The surface this antibody Fv covers on 1205_t:CDS:1, a protein from Paraglomus brasilianum, is a patch of helices and loops where charged and polar side chains mix with alanines and a methionine. All structures and effects on binding here are computed from modelled interfaces, and none is measured.

Target sequence: MSQALQTISQETALVDNIPSLDISRTLTAIQTAITRLDTTTATMTNRIDALTTTMTNRIDALTDRIDNMDTRNLARVLNLRITAPDTTLEVISDTTGNVPQNYPETIAALRAMTRQNIDALLTFYRLQNTGTVENKRIRLAKHLGIRLS

Starting Fv: VH: DVQLQESGPSLVKPSQTLSLTCSVTGDSISRGYWSWIRKFPGNRLEYMGYVDRDGDTYYNPSLKSRISITRDTSKNQYYLDLNSVTTEDTATYYCANDNLSYWGQGTLVTVSA VL: DIVLTQSPATLSVTPGNSVSLSCRASQSVYGFLHWYQQKSHESPRLLIKYASNLQSGIPSRFRGRGRGTRFRLSINSVETEDFGMYFCQQDLTDPLTFGGGTKLEIK

Binder residues are labelled heavy or light and numbered sequentially along each chain; unlabelled residues belong to the target. Each mutant is compared with the parent sequence, meaning the best design up to that point.

We begin with light L92Y in CDR-L3, where the leucine rests against A109 and hydrogen-bonds to T114, backbone to backbone. Predicted affinity worsens sharply. The mutant cannot be placed reliably on the target, perhaps because the ring is too bulky for a position so close to the helix.

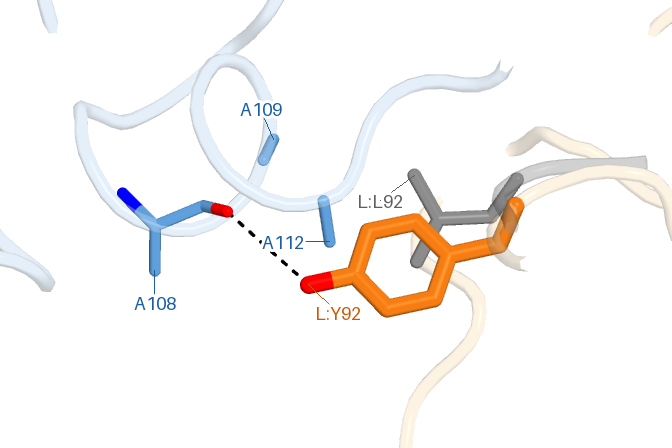
Light L92Y near A108, A109 and A112, with the old side chain gray, the new one orange and target residues blue. The close-ups each come from a single predicted structure, whose polar contacts are dashed; some don't hold up in repeat predictions, and the text doesn't count them.

In heavy R53Y+D98T, the CDR-H2 arginine hydrogen-bonds to N129 but sits near the like-charged K136, while the CDR-H3 aspartate grazes Q116. Introducing the pair increases predicted affinity, and it is carried forward. The tyrosine hydrogen-bonds to D119 and K136, and the threonine still only grazes Q116. Relief of repulsion is a plausible reason, though the substitutions are not tested separately.

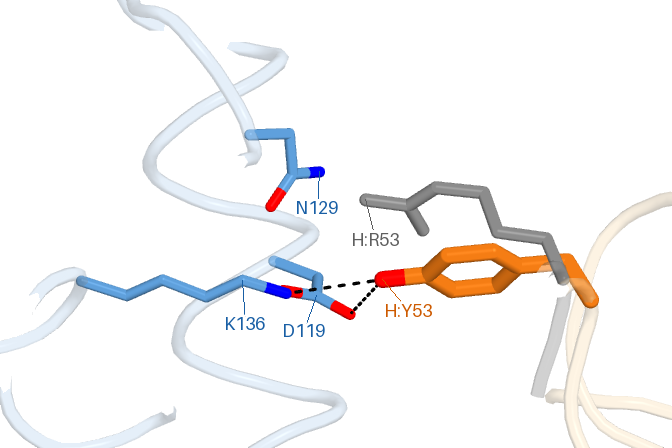
Heavy R53Y with D119, N129 and K136.

Heavy Y53L+D56G replaces that tyrosine along with an aspartate that forms a salt bridge to R115. The mutant is predicted to underperform the parent sequence. Neither new residue keeps a steady contact, and a backbone hydrogen bond gained between light D91 and T114 apparently cannot offset the lost polar interactions.

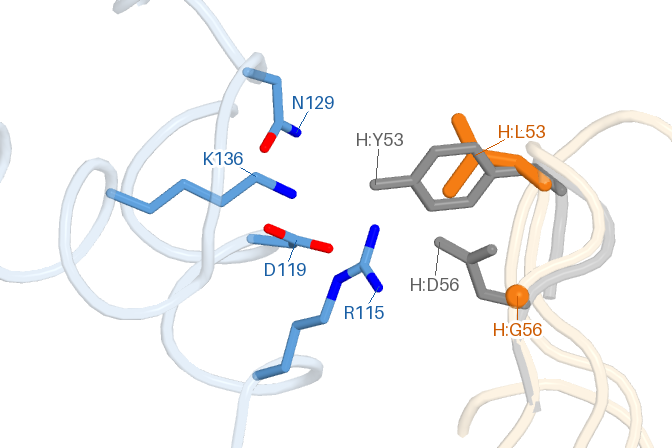
Heavy Y53L+D56G with R115, D119, N129 and K136.

Heavy Y50R+D52R changes a CDR-H2 tyrosine that brushes R115 and Q116 and an aspartate paired with R115. Modelled affinity is far lower, and no dependable binding mode emerges. The likely trouble is added positive charge facing R115, combined with loss of the salt bridge.

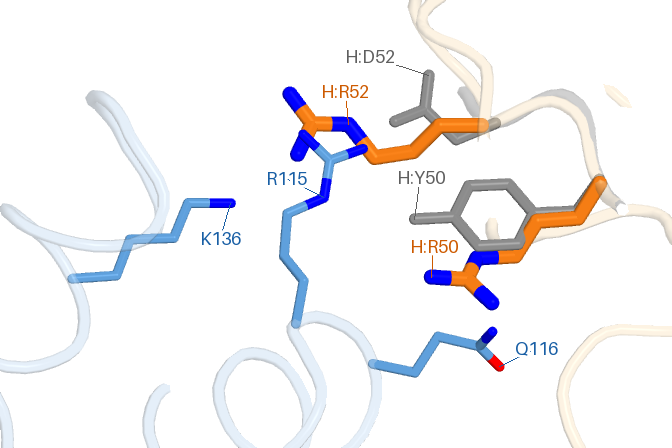
Heavy Y50R+D52R superimposed on the parent's pose, with R115, Q116 and K136.

Light L92D returns to the leucine, which in this parent lies against both A109 and A112. Predicted affinity drops steeply, with no settled position on the target. Alanines offer a carboxylate nothing in exchange for shedding water; taken with the tyrosine result, this suggests a site suited to a medium-sized aliphatic group.

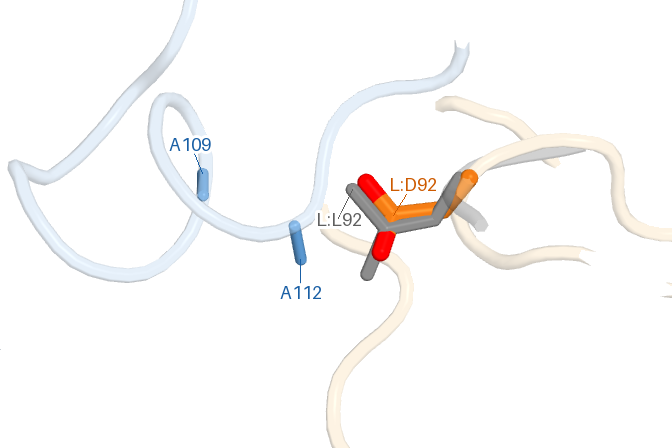
Light L92D overlaid on the parent's pose, beside A109 and A112.

Light F32L alters a CDR-L1 ring that packs against N102, M113 and N117. The substitution decreases expected affinity. Leucine retains only N102, so the breadth of the ring seems necessary to reach the methionine and N117 as well.

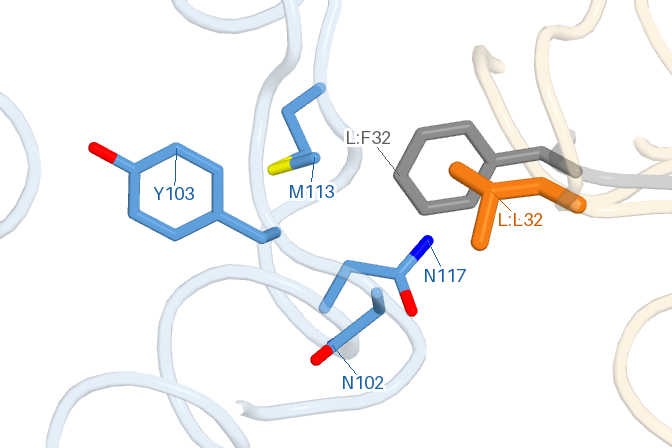
Light F32L with N102, Y103, M113 and N117.

In light G31R+D91S, the CDR-L1 glycine has no regular partner, and the CDR-L3 aspartate hydrogen-bonds to N117 through the backbone. With both in place, the binder is predicted to outbind the parent sequence and takes over that role. The serine keeps the backbone bond, the arginine just reaches E105, and heavy Y53 now packs against D119. Charge complementarity near E105 may help, but these small changes do not clearly explain the gain or assign it to either substitution.

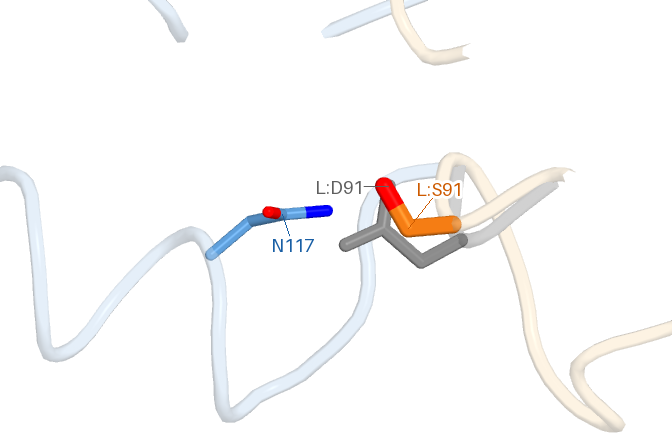
Light D91S beside N117.

Heavy Y33F+Y53V involves the tyrosines around D119. Heavy Y33, in CDR-H1, packs against Q116 and D119 and hydrogen-bonds to the latter; heavy Y53 leans on D119 and by now hydrogen-bonds to R115, D119 and K136. Computed affinity is lower. Phenylalanine packs against R115, Q116 and D119 but has no hydroxyl to offer, and valine makes no lasting contact. Either loss could be responsible.

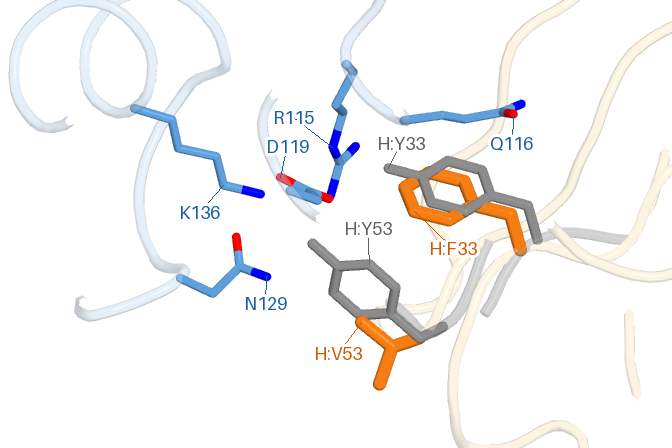
Heavy Y33F+Y53V with R115, Q116, D119, N129 and K136.

Light Y50P replaces the CDR-L2 tyrosine lying against Q101 and N102. Affinity worsens in the prediction. Proline touches only Q101, and heavy Y53 loses its packing on D119. The smaller residue probably covers this target loop less well, and may also constrain the binder's backbone.

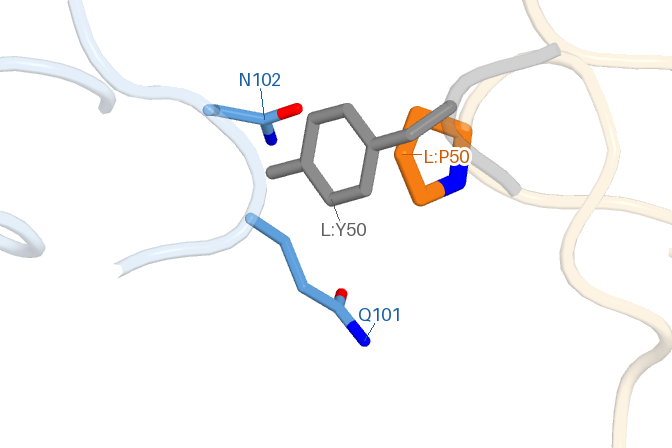
Light Y50P with Q101 and N102.

Heavy Y33S changes, on its own, the tyrosine that covers Q116 and hydrogen-bonds to D119. Introducing serine reduces predicted affinity. It touches Q116, but its hydroxyl is presumably held too far back to reach D119. The neighbors shift too: heavy D52 packs against R115 and heavy T98 against Q116, while heavy D52 comes unfavorably close to D119 and heavy Y53 stops packing there.

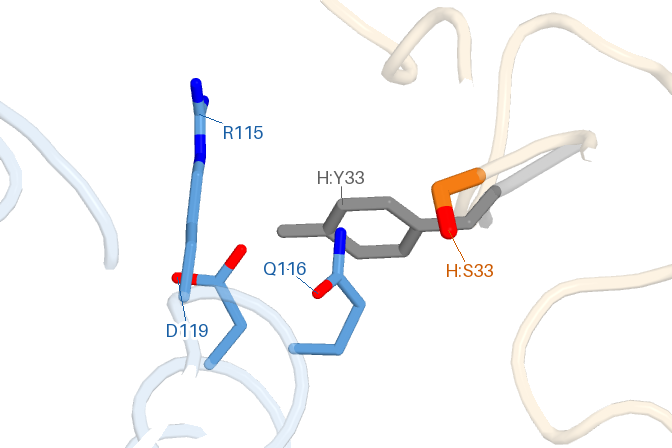
Heavy Y33S with R115, Q116 and D119.

Heavy Y53E+light Y30L substitutes the tyrosine linking R115, D119 and K136, plus a CDR-L1 tyrosine that lies along E105, T106 and A109 and hydrogen-bonds to T106. This mutant is predicted to fall far short of the parent sequence, and its placement is uncertain. Glutamate might be repelled by D119, and leucine cannot make the side-chain bond to T106, but the effects cannot be separated.

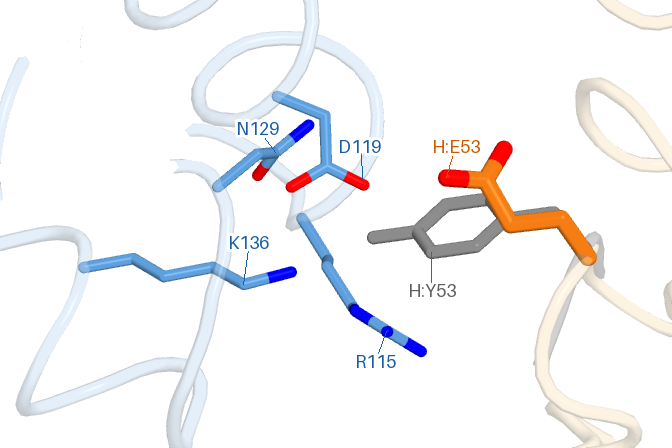
Heavy Y53E superimposed on the parent's pose, with R115, D119, N129 and K136.

Heavy Y50E replaces a tyrosine that currently packs against Q116. Modelled affinity is higher, making this the parent sequence. The glutamate forms a salt bridge with R115, and the contacts around that arginine reorganize. Heavy D56 and heavy T57 gain backbone hydrogen bonds to it, while heavy D54 and heavy D56 give up their salt bridges and heavy Y53 its hydrogen bond. I infer that where an acid sits around R115 matters more than how many acids reach it.

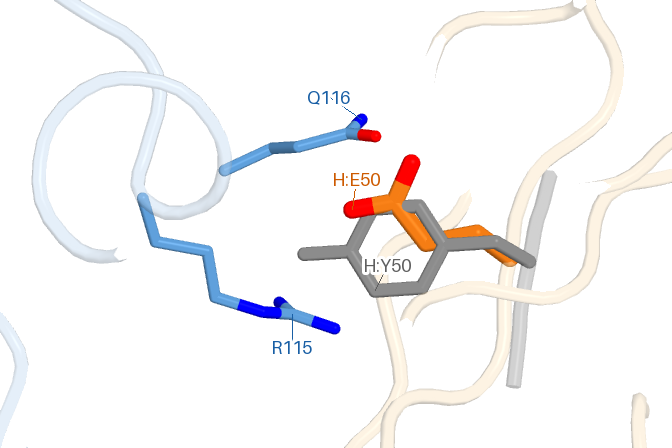
Heavy Y50E with R115 and Q116.

Heavy E50Y+light L92D reverts that R115-bound glutamate and replaces the leucine on A109, which now makes backbone bonds with T114 and N117. Predicted affinity worsens greatly, and the complex has no trustworthy arrangement. Light L92D had a similar effect alone, so it may be sufficient here, although the salt bridge from heavy E50 is sacrificed too.

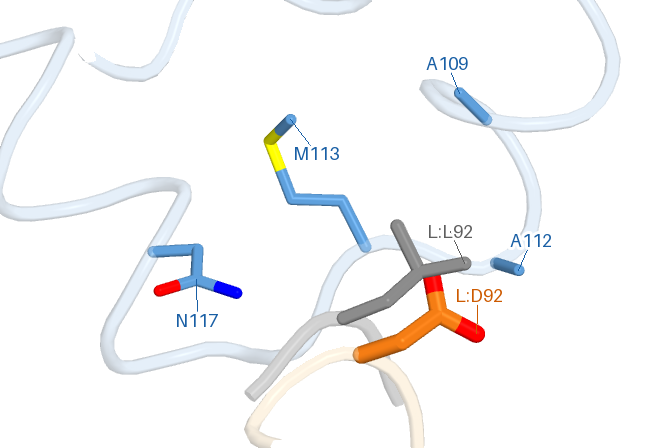
Light L92D with A109, A112, M113 and N117.

Heavy Y33D+E50D changes the tyrosine spanning R115, Q116 and D119 and the glutamate paired with R115. Together they greatly decrease computed affinity. Heavy D50 preserves the salt bridge, but heavy D33 puts a negative charge beside D119. Heavy Y53 also lets go of D119, and heavy D56 loses its backbone bond to R115. Repulsion in place of a tyrosine's contacts looks the likelier cause, though the shorter acid may contribute.

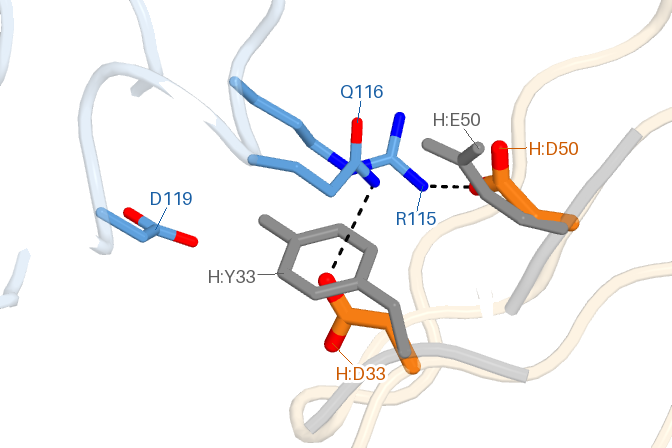
Heavy Y33D+E50D with R115, Q116 and D119.

In heavy Y53F+light D94I, the tyrosine hydrogen-bonds to D119 and K136, and the CDR-L3 aspartate rests against T114. The mutant is expected to bind far more weakly than the parent sequence. Phenylalanine packs against D119 and N129 without those bonds, and isoleucine still touches T114. Heavy D56 and heavy T57 lose their backbone bonds to R115, and light L92 comes off A109. The missing hydroxyl is a natural suspect, but the isoleucine could share the blame.

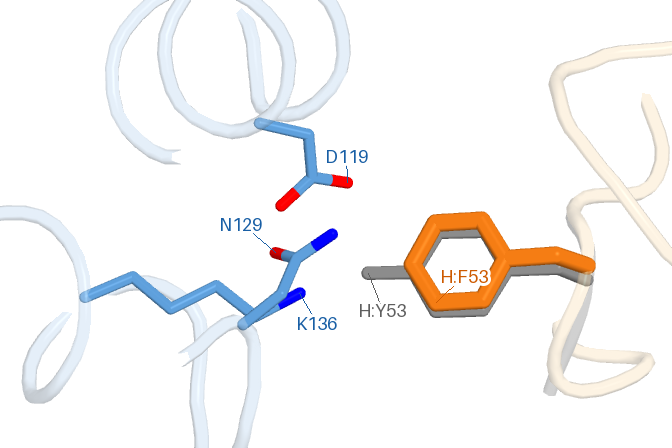
Heavy Y53F with D119, N129 and K136.

Light Y30R+L96W replaces the tyrosine along E105, T106 and A109 and a CDR-L3 leucine at the edge of T114. Predicted affinity is much lower, with no convincing docked structure. Whatever arginine might gain from E105, losing the ring or crowding the interface with tryptophan could outweigh it.

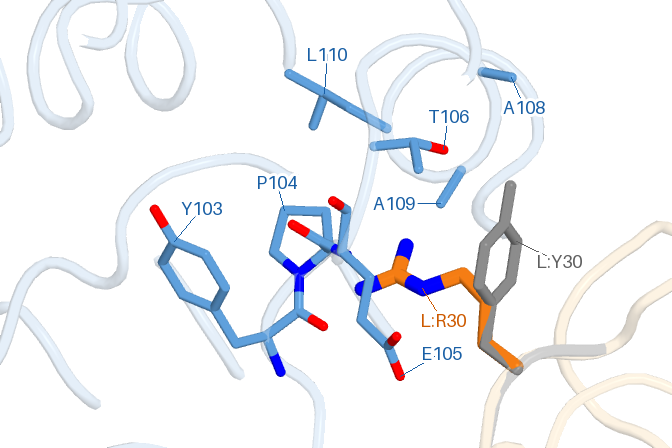
Light Y30R overlaid on the parent's pose, with the target stretch that includes E105, T106 and A109.

Heavy Y33N again replaces the tyrosine that covers R115 and Q116 and hydrogen-bonds to D119. Affinity is predicted to fall sharply, and the binder finds no well-defined position. As with serine, a short polar group seems unable to stand in for the ring and its hydroxyl, although the contacts do not explain why asparagine fares worse.

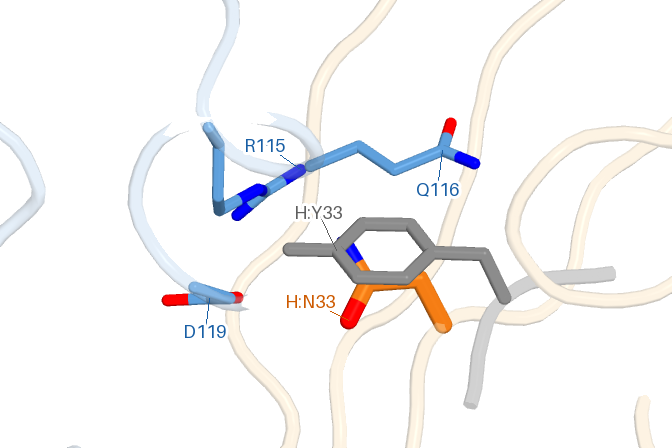
Heavy Y33N with R115, Q116 and D119.

The best design overall carries heavy Y50E+R53Y+D98T and light G31R+D91S. Its interface is modelled with confidence, and it is predicted to bind far better than the starting Fv.

Final Fv: VH: DVQLQESGPSLVKPSQTLSLTCSVTGDSISRGYWSWIRKFPGNRLEYMGEVDYDGDTYYNPSLKSRISITRDTSKNQYYLDLNSVTTEDTATYYCANTNLSYWGQGTLVTVSA VL: DIVLTQSPATLSVTPGNSVSLSCRASQSVYRFLHWYQQKSHESPRLLIKYASNLQSGIPSRFRGRGRGTRFRLSINSVETEDFGMYFCQQSLTDPLTFGGGTKLEIK

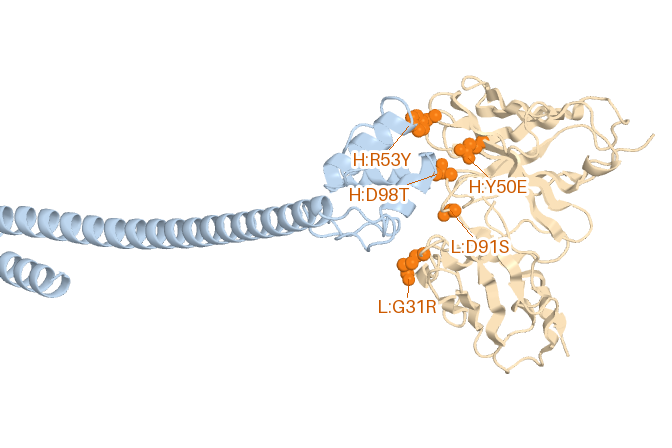
The whole final complex, with the target pale blue, the binder pale orange and the side chains that differ from the start as orange spheres.

On the heavy-chain side, the predictions favor acids at heavy 50 and 52 to pair with R115, supported by backbone bonds from heavy 56 and 57. They favor tyrosine at heavy 33 to cover Q116 and hydrogen-bond to D119, and at heavy 53 to bridge D119 and K136, although the latter is only ever changed alongside another position.

On the light-chain side, they favor broad aromatic residues: phenylalanine at light 32 over N102, M113 and N117, tyrosine at light 50 against Q101 and N102, and, on less direct evidence, tyrosine at light 30 along T106. Light 92 is best left as leucine against A109, with the CDR-L3 backbone bonded to T114 and N117. Arginine at light 31 and serine at light 91 are favored as a pair. The models argue against positive charge facing R115, acids crowding D119, a bulky or charged residue at light 92, and shrinking the aromatic residues in these positions.